# Shaping a minibinder against a PTS EIIB domain

The binder covers a largely helical surface on a PTS EIIB type-4 domain-containing protein from Bacillota. Phenylalanine, isoleucine, valine, methionine and leucine side chains form a hydrophobic patch there, bordered by loops bearing polar and charged groups.

Target sequence: MSTKIKLARIDKRLLHATVALNWNQFIDADNVLIVDPDYVNDPFIADVMQLCLPKTMKVKIFSIEQFLEYINEGRNIKAMVIFPNLSVACDAVKAGFRTKEIQMPYPASRMMIKSLSDYFSEEDIEKIRYIQSQGIRMFFQTAPFDNKDYSIFKK

Starting binder, 67 residues with three helices: MKVTKEELLEVLNESKEMHIKKGSKDSVEYLEGLIEEVEEFPDEPGEFQAKFMKQLYKALIFLMRSQ

This is the structural model for those sequences.
Amino acid sequence: MSTKIKLARIDKRLLHATVALNWNQFIDADNVLIVDPDYVNDPFIADVMQLCLPKTMKVKIFSIEQFLEYINEGRNIKAMVIFPNLSVACDAVKAGFRTKEIQMPYPASRMMIKSLSDYFSEEDIEKIRYIQSQGIRMFFQTAPFDNKDYSIFKK
Amino acid sequence: MKVTKEELLEVLNESKEMHIKKGSKDSVEYLEGLIEEVEEFPDEPGEFQAKFMKQLYKALIFLMRSQ
Repeated sequence: MSTKIKLARIDKRLLHATVALNWNQFIDADNVLIVDPDYVNDPFIADVMQLCLPKTMKVKIFSIEQFLEYINEGRNIKAMVIFPNLSVACDAVKAGFRTKEIQMPYPASRMMIKSLSDYFSEEDIEKIRYIQSQGIRMFFQTAPFDNKDYSIFKK
Repeated sequence: MKVTKEELLEVLNESKEMHIKKGSKDSVEYLEGLIEEVEEFPDEPGEFQAKFMKQLYKALIFLMRSQ
């Protein structure tokens, strides 16, 4: 048996548990895997996140290397994976992370997003294209009831 | 129990002051970020925001009293 990725999301919000609280009634996950090298060694931050979630959801904060080791150990878990930004997500993919797709919220204003350059720097676009080159679809979805929006990433 | 934005911000700032005194720089930075996120919530938060505020408030109170 292996880790089943029920959601992979890039979200910069500092309390990553907020993502899990918003999504837990819409997806069937029992583990929240936070890939955040900046916070991996702080027990207070981990305790805050764990205490904000239902007892049925386990929270762990990882470096990229620890995350890959964890999901590759053949664990029978259903995972919600959260990356704090595109850079960490891209580095995880470069290190071997694979999934069907990765979501991100729309920017605060969605007006006139006709191409990736309307929202992303050239450096970020290179990261997006790398992730896509590994067979991972990318899309916008801010809230669980929103449609998945792949349109801008296909261009 | 309903937790107001003001009550949560008070507890967040109290937790931050405790971590400043302890010299826990990463925890202080994290709490400062949480304060910023909560300050952006509307004065009458939706159901999910209200649940988040309640859970964060309870977590912080528990951890502060565990010191």

None of these binders was made or assayed, so all structures and outcomes are computed. Each mutant is built on and compared with the best design so far, called the incumbent.

## Y30→N

Binder Y30, on helix 2, lies against target L14, Y39, I45 and M49. Say we put asparagine there: gain, loss, or no real change in binding?

Prediction: Gain, and this mutant becomes the incumbent. N30 still touches target Y39 and I45 and adds a hydrogen bond to target D42. Binder D26 no longer crowds that acid with its own negative charge, and binder F41 and F52 reach target L14, although F52 and L56 leave target L15. Better polar pairing may outweigh the lost packing.

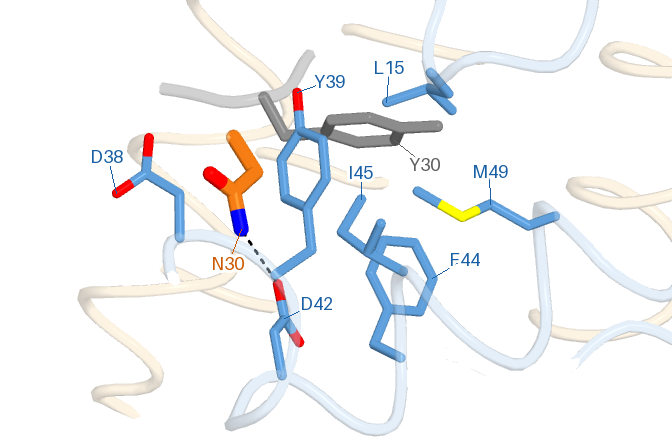
Y30→N, with the old side chain gray, the new one orange, and target residues including Y39, D42 and I45 blue. The close-ups each come from a single predicted structure, whose polar contacts are dashed; only those that persist from model to model count as bonds in the text.

## V28→A/F48→E

Binder V28, on helix 2, has no lasting target contact, while F48, on helix 3, rests on target N22. Does V28→A/F48→E impair binding?

Prediction: Yes, severely. E48 hydrogen-bonds to target N22, but binder F41 and F52 lose target L14. That lost packing may matter, though neither mutation can be blamed alone.

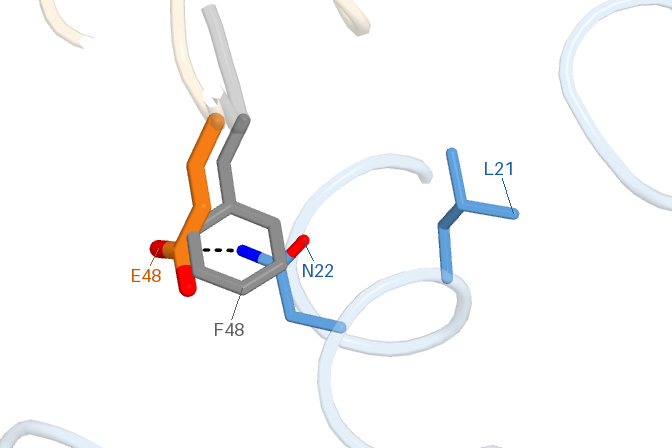
F48→E beside target L21 and N22.

## D26→Y/F41→Y/F48→E

Binder D26, on helix 2, grazes target N41 and D42. Its loop residue F41 meets target L14, and F48 meets target N22. Does this triple mutation make the binder stickier?

Prediction: No, less sticky. Y26 leans on target D42 and E48 hydrogen-bonds to target N22, but binder positions 37, 41 and 52 stop packing against target L14. Uncovering that leucine may cost more than the new contacts repay.

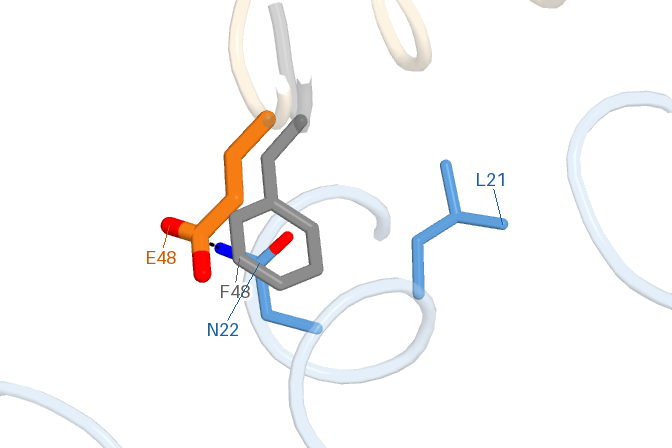
F48→E with target L21 and N22.

## H19→A/L63→Y

Binder H19, on helix 1, touches target F44, and L63, on helix 3, nestles among target F44, D47, V48 and L51. Say we introduce H19→A/L63→Y: gain, loss, or no real change?

Prediction: A large loss, with no reliable placement on the target. Alanine may leave target F44 exposed, or tyrosine may crowd the space that leucine fills.

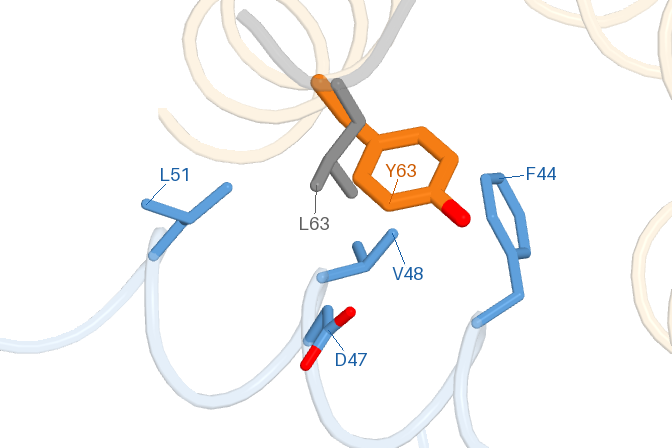
L63→Y among target F44, D47, V48 and L51.

## F48→K/K51→N

On binder helix 3, F48 contacts target N22 and K51 lies along target L21. Does F48→K/K51→N weaken binding?

Prediction: Yes, greatly, and the bound arrangement becomes uncertain. Asparagine lacks the long hydrocarbon stem that lysine can lay against a leucine, which may contribute.

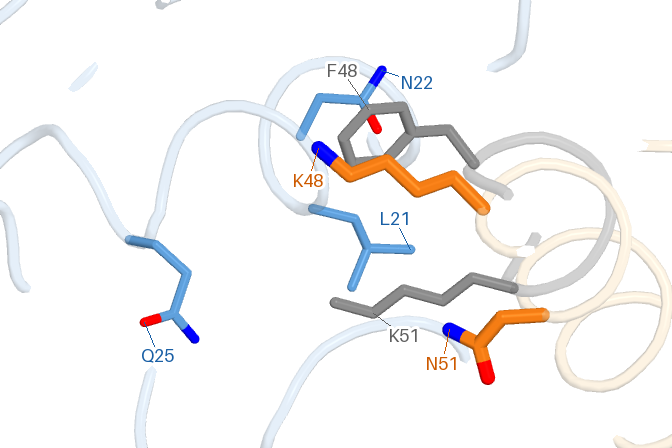
F48→K/K51→N near target L21, N22 and Q25.

## S15→A/F48→K/Q55→D

Binder S15, on helix 1, brushes target F44. On helix 3, F48 meets target N22 and Q55 meets target C52. Is the binder stickier with these three mutations?

Prediction: No, far less sticky. Each new side chain only skims its partner. Binder E37 gains contacts with target R13 and L15, but binder S27 loses target F44, and binder F41 and F52 lose target L14. New charges near a hydrophobic surface may unsettle the fit.

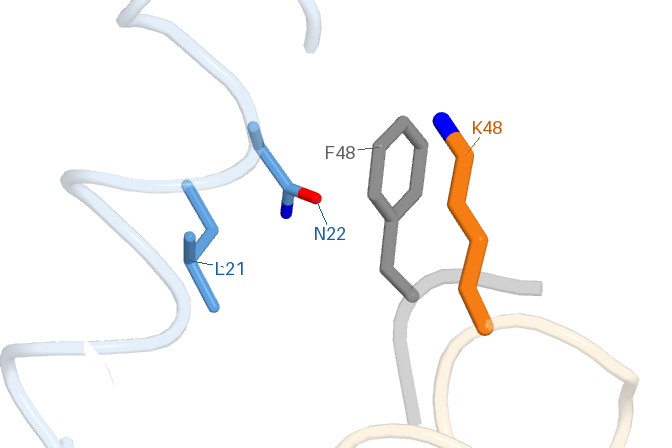
F48→K beside target L21 and N22.

## L34→M/Q55→W

Binder L34, on helix 2, sits against target L15, and binder Q55 against target C52. Suppose we make L34→M/Q55→W: does binding rise, fall or hold?

Prediction: It falls sharply, and no dependable complex emerges. Tryptophan may be too bulky, or flexible methionine may fit less snugly than leucine.

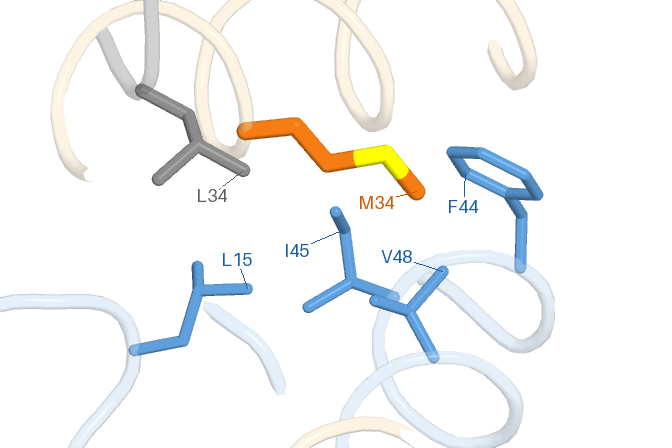
L34→M overlaid on the incumbent's pose, with target L15, F44, I45 and V48.

## H19→Y/A59→L/L60→V

Binder H19 contacts target F44. On helix 3, A59 meets target L51, while L60 just reaches target F44 and V48. Do these mutations impair binding?

Prediction: Yes, badly, leaving the binder's position unresolved. An alanine already touching the target may have little room to grow, though the other mutations could also be responsible.

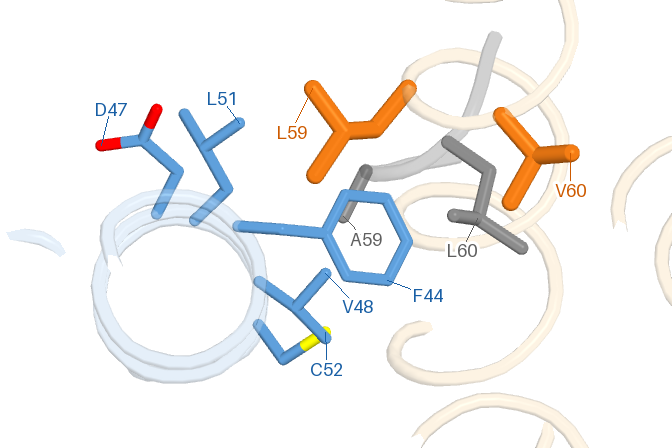
A59→L/L60→V near target F44, V48 and L51.

## L31→D/K51→N/L56→F

Binder L31, on helix 2, rests on target F44. On helix 3, K51 touches target L21 and L56 touches target C52. Is this mutant stickier?

Prediction: No, much less sticky, with no well-defined docking. Burying aspartate against a phenylalanine is probably costly, but its effect is not isolated here.

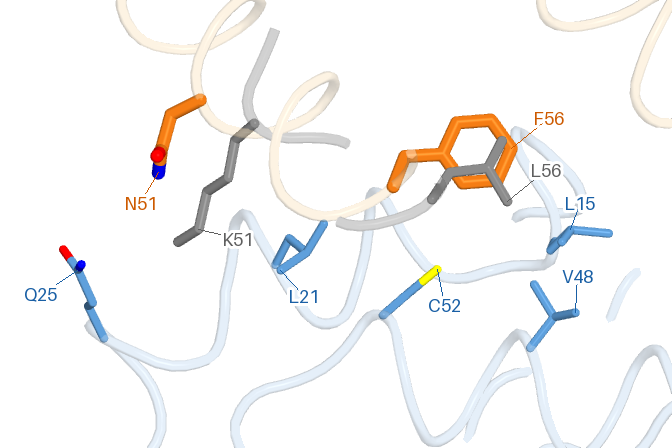
K51→N/L56→F overlaid on the incumbent's pose, with target residues including L21 and C52.

## D26→Y

Binder D26 makes only glancing contact with target N41 and D42. Say we engineer in tyrosine alone: gain, loss, or no real change?

Prediction: Loss. Y26 settles against target N41, while binder F52 loses target A17. In this setting, the ring seems to find too little useful surface to compensate.

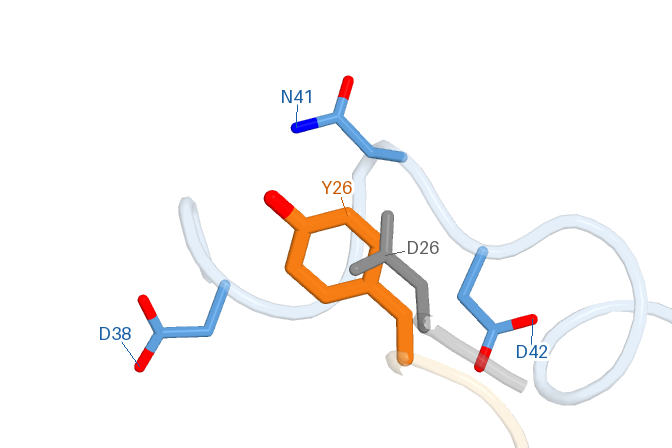
D26→Y near target D38, N41 and D42.

## H19→M/F52→W/A59→W

Binder H19 touches target F44, binder F52 on helix 3 covers target L14, A17 and L21, and binder A59 meets target L51. Does changing all three harm binding?

Prediction: Yes, severely, and the binder cannot be placed with confidence. Two tryptophans on the contact face of one helix may overfill the interface.

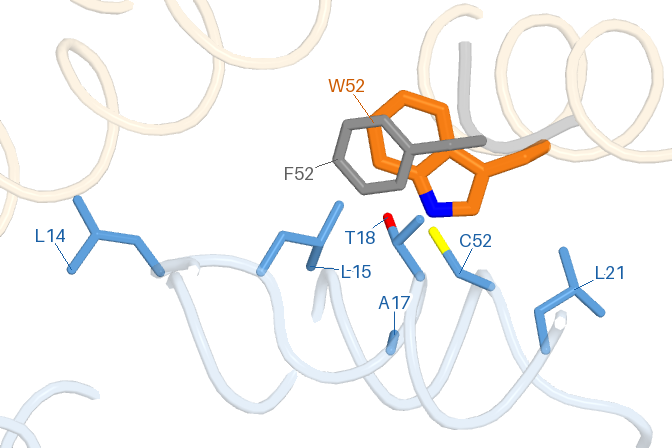
F52→W among target residues including L14, A17 and L21.

## D26→Y/N30→F

Binder D26 skims target N41 and D42. Binder N30 touches target Y39 and I45 and hydrogen-bonds to target D42. Does D26→Y/N30→F make the binder stickier?

Prediction: Yes, stickier, and both mutations enter the incumbent. F30 fits among target L15, Y39, I45, V48 and M49. Y26 lies against target D38 and Y39, hydrogen-bonding to the former. New hydrogen bonds also join the binder's S27 backbone to target D42 and binder E29 to target Y39. Binder L60 gains target F44, while binder E37 and F41 give up contacts with target L14.

Since D26→Y alone is unfavorable, the gain appears to depend on F30. Phenylalanine plausibly fills this hydrophobic site without having to accommodate the original tyrosine's hydroxyl.

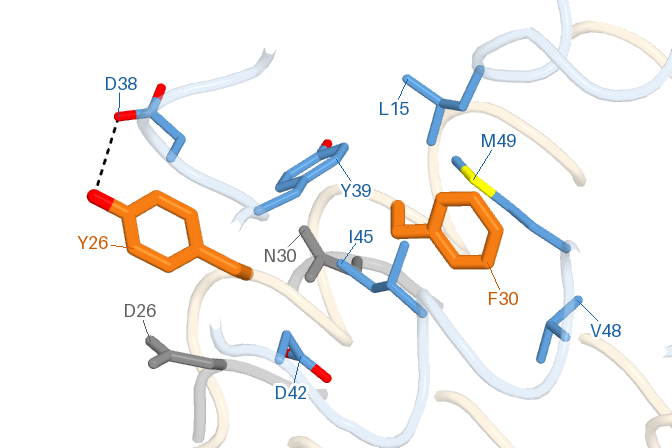
D26→Y/N30→F with target residues including D38, Y39, I45, V48 and M49.

## H19→W

Binder H19 still leans on target F44. Say we substitute tryptophan: gain, loss, or no real change?

Prediction: Loss. W19 touches the same phenylalanine and nothing else registers a change, so the contacts do not explain the result.

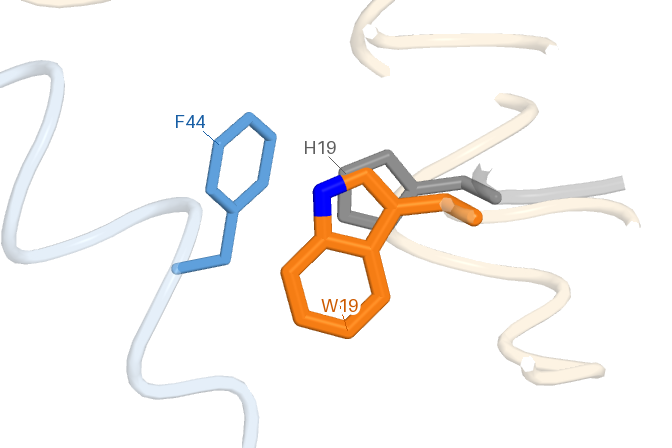
H19→W beside target F44.

## S27→F/F48→H

Binder S27, on helix 2, hydrogen-bonds to target D42 through both backbone and side chain, and touches target F44. Binder F48 rests on target L21 and N22. Does S27→F/F48→H impair binding?

Prediction: Yes, heavily, with no trustworthy bound structure. Phenylalanine removes serine's hydroxyl and adds bulk at a close approach, a likely cause, although H48 may contribute.

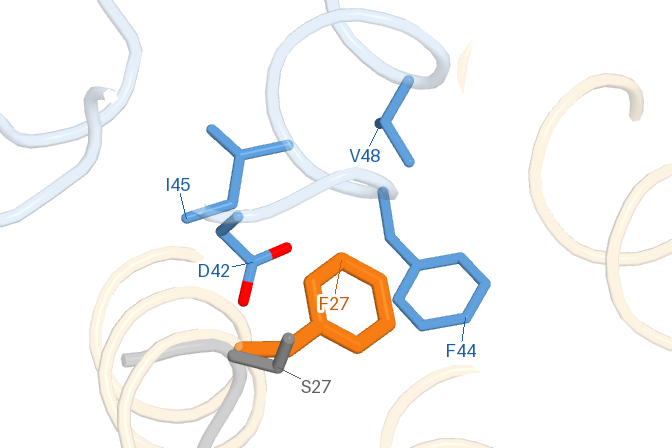
S27→F near target D42, F44, I45 and V48.

## F30→L/E40→Y

Binder F30 contacts target L15, Y39, I45, V48 and M49, while E40, at the end of helix 2, has no consistent target partner. Does this pair of mutations make the binder stickier?

Prediction: No, far less sticky, and how it docks is unclear. Leucine may not span the site as the ring does, but Y40 cannot be cleared of blame.

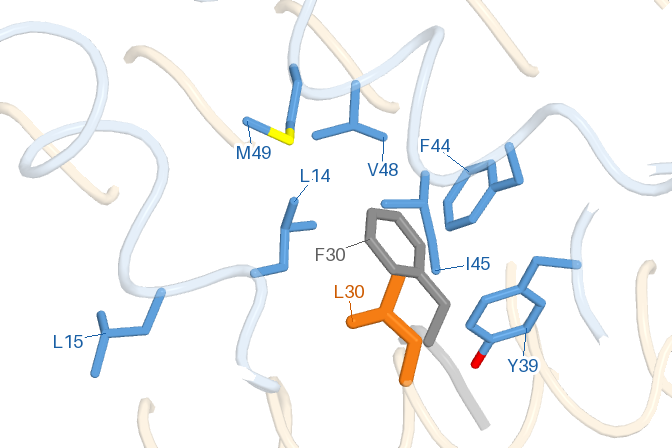
F30→L among target residues including Y39, I45, V48 and M49.

## F41→Y/G46→S/F48→E

Binder loop residues F41 and G46 have no persistent target contact, and binder F48 lies against target L21 and N22. Suppose we make all three mutations: does binding rise, fall or hold?

Prediction: It rises, and this mutant becomes the incumbent. E48 keeps target L21 and hydrogen-bonds to target N22. Y41 grazes target A17, and S46 finds no steady partner. Binder E37 bonds to the target A17 backbone, binder K51 meets target L21, and binder F52 trades target T18 for H16.

Glutamate may suit this partly polar edge. However, F48→E appears in two losing mutants, once with F41→Y, so the benefit belongs to this combination in this background.

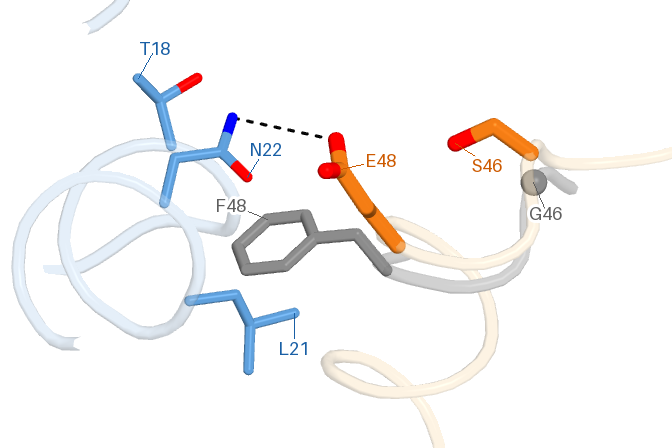
G46→S/F48→E with target T18, L21 and N22.

## H19→A/E40→K/Q49→S

Binder H19 touches target F44, and binder E40 now forms a salt bridge with target R13. Q49, on binder helix 3, makes no regular contact. Do these mutations impair binding?

Prediction: Yes, greatly. None of the new side chains holds a target contact. Binder E37 and E48 lose their hydrogen bonds, and binder K51 leaves target L21. Removing the histidine ring and reversing a charge beside arginine are both plausible causes.

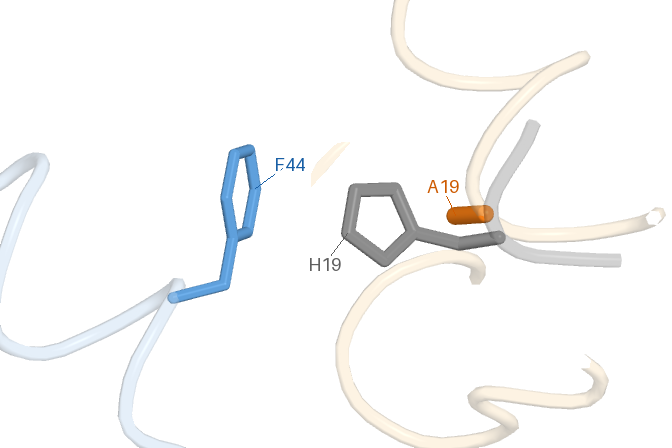
H19→A beside target F44.

## What the target wants

The best design carries D26→Y/Y30→F/F41→Y/G46→S/F48→E, with position 30 reached by way of asparagine. It is predicted to bind far better than the start, and its interface is modelled with confidence.

Final sequence: MKVTKEELLEVLNESKEMHIKKGSKYSVEFLEGLIEEVEEYPDEPSEEQAKFMKQLYKALIFLMRSQ

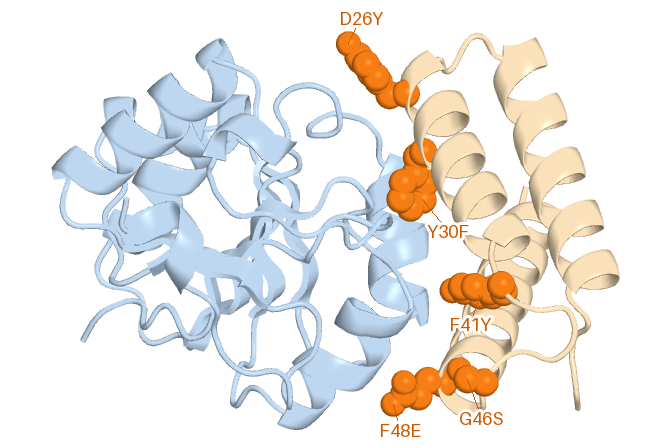
The final complex, with the target pale blue, the binder pale orange, and side chains that differ from the start as orange spheres.

The predictions favor close-fitting cover for the target's hydrophobic patch. Phenylalanine at binder position 30 lies against target Y39, I45, V48 and M49. Binder H19 and leucines 31, 60 and 63 surround target F44, while the binder's small A59 meets target L51 and its L56 meets target C52. Another binder ring, F52, covers target L15, H16, A17 and A20.

Around that core, they favor matched polar groups. Binder S27 bonds to target D42, and binder Y26, when accompanied by F30, bonds to target D38. Binder glutamates 29, 37, 40 and 48 pair with target Y39, the A17 backbone, R13 and N22, respectively.

They disfavor tryptophan at binder position 19 and tyrosine at 26 alongside N30. Other warnings come from combined mutations and are less certain: avoid extra bulk at binder positions 27, 52, 55, 59 and 63, smaller side chains in place of H19 or F30, aspartate at 31 or 55, and lysine at 40 or 48.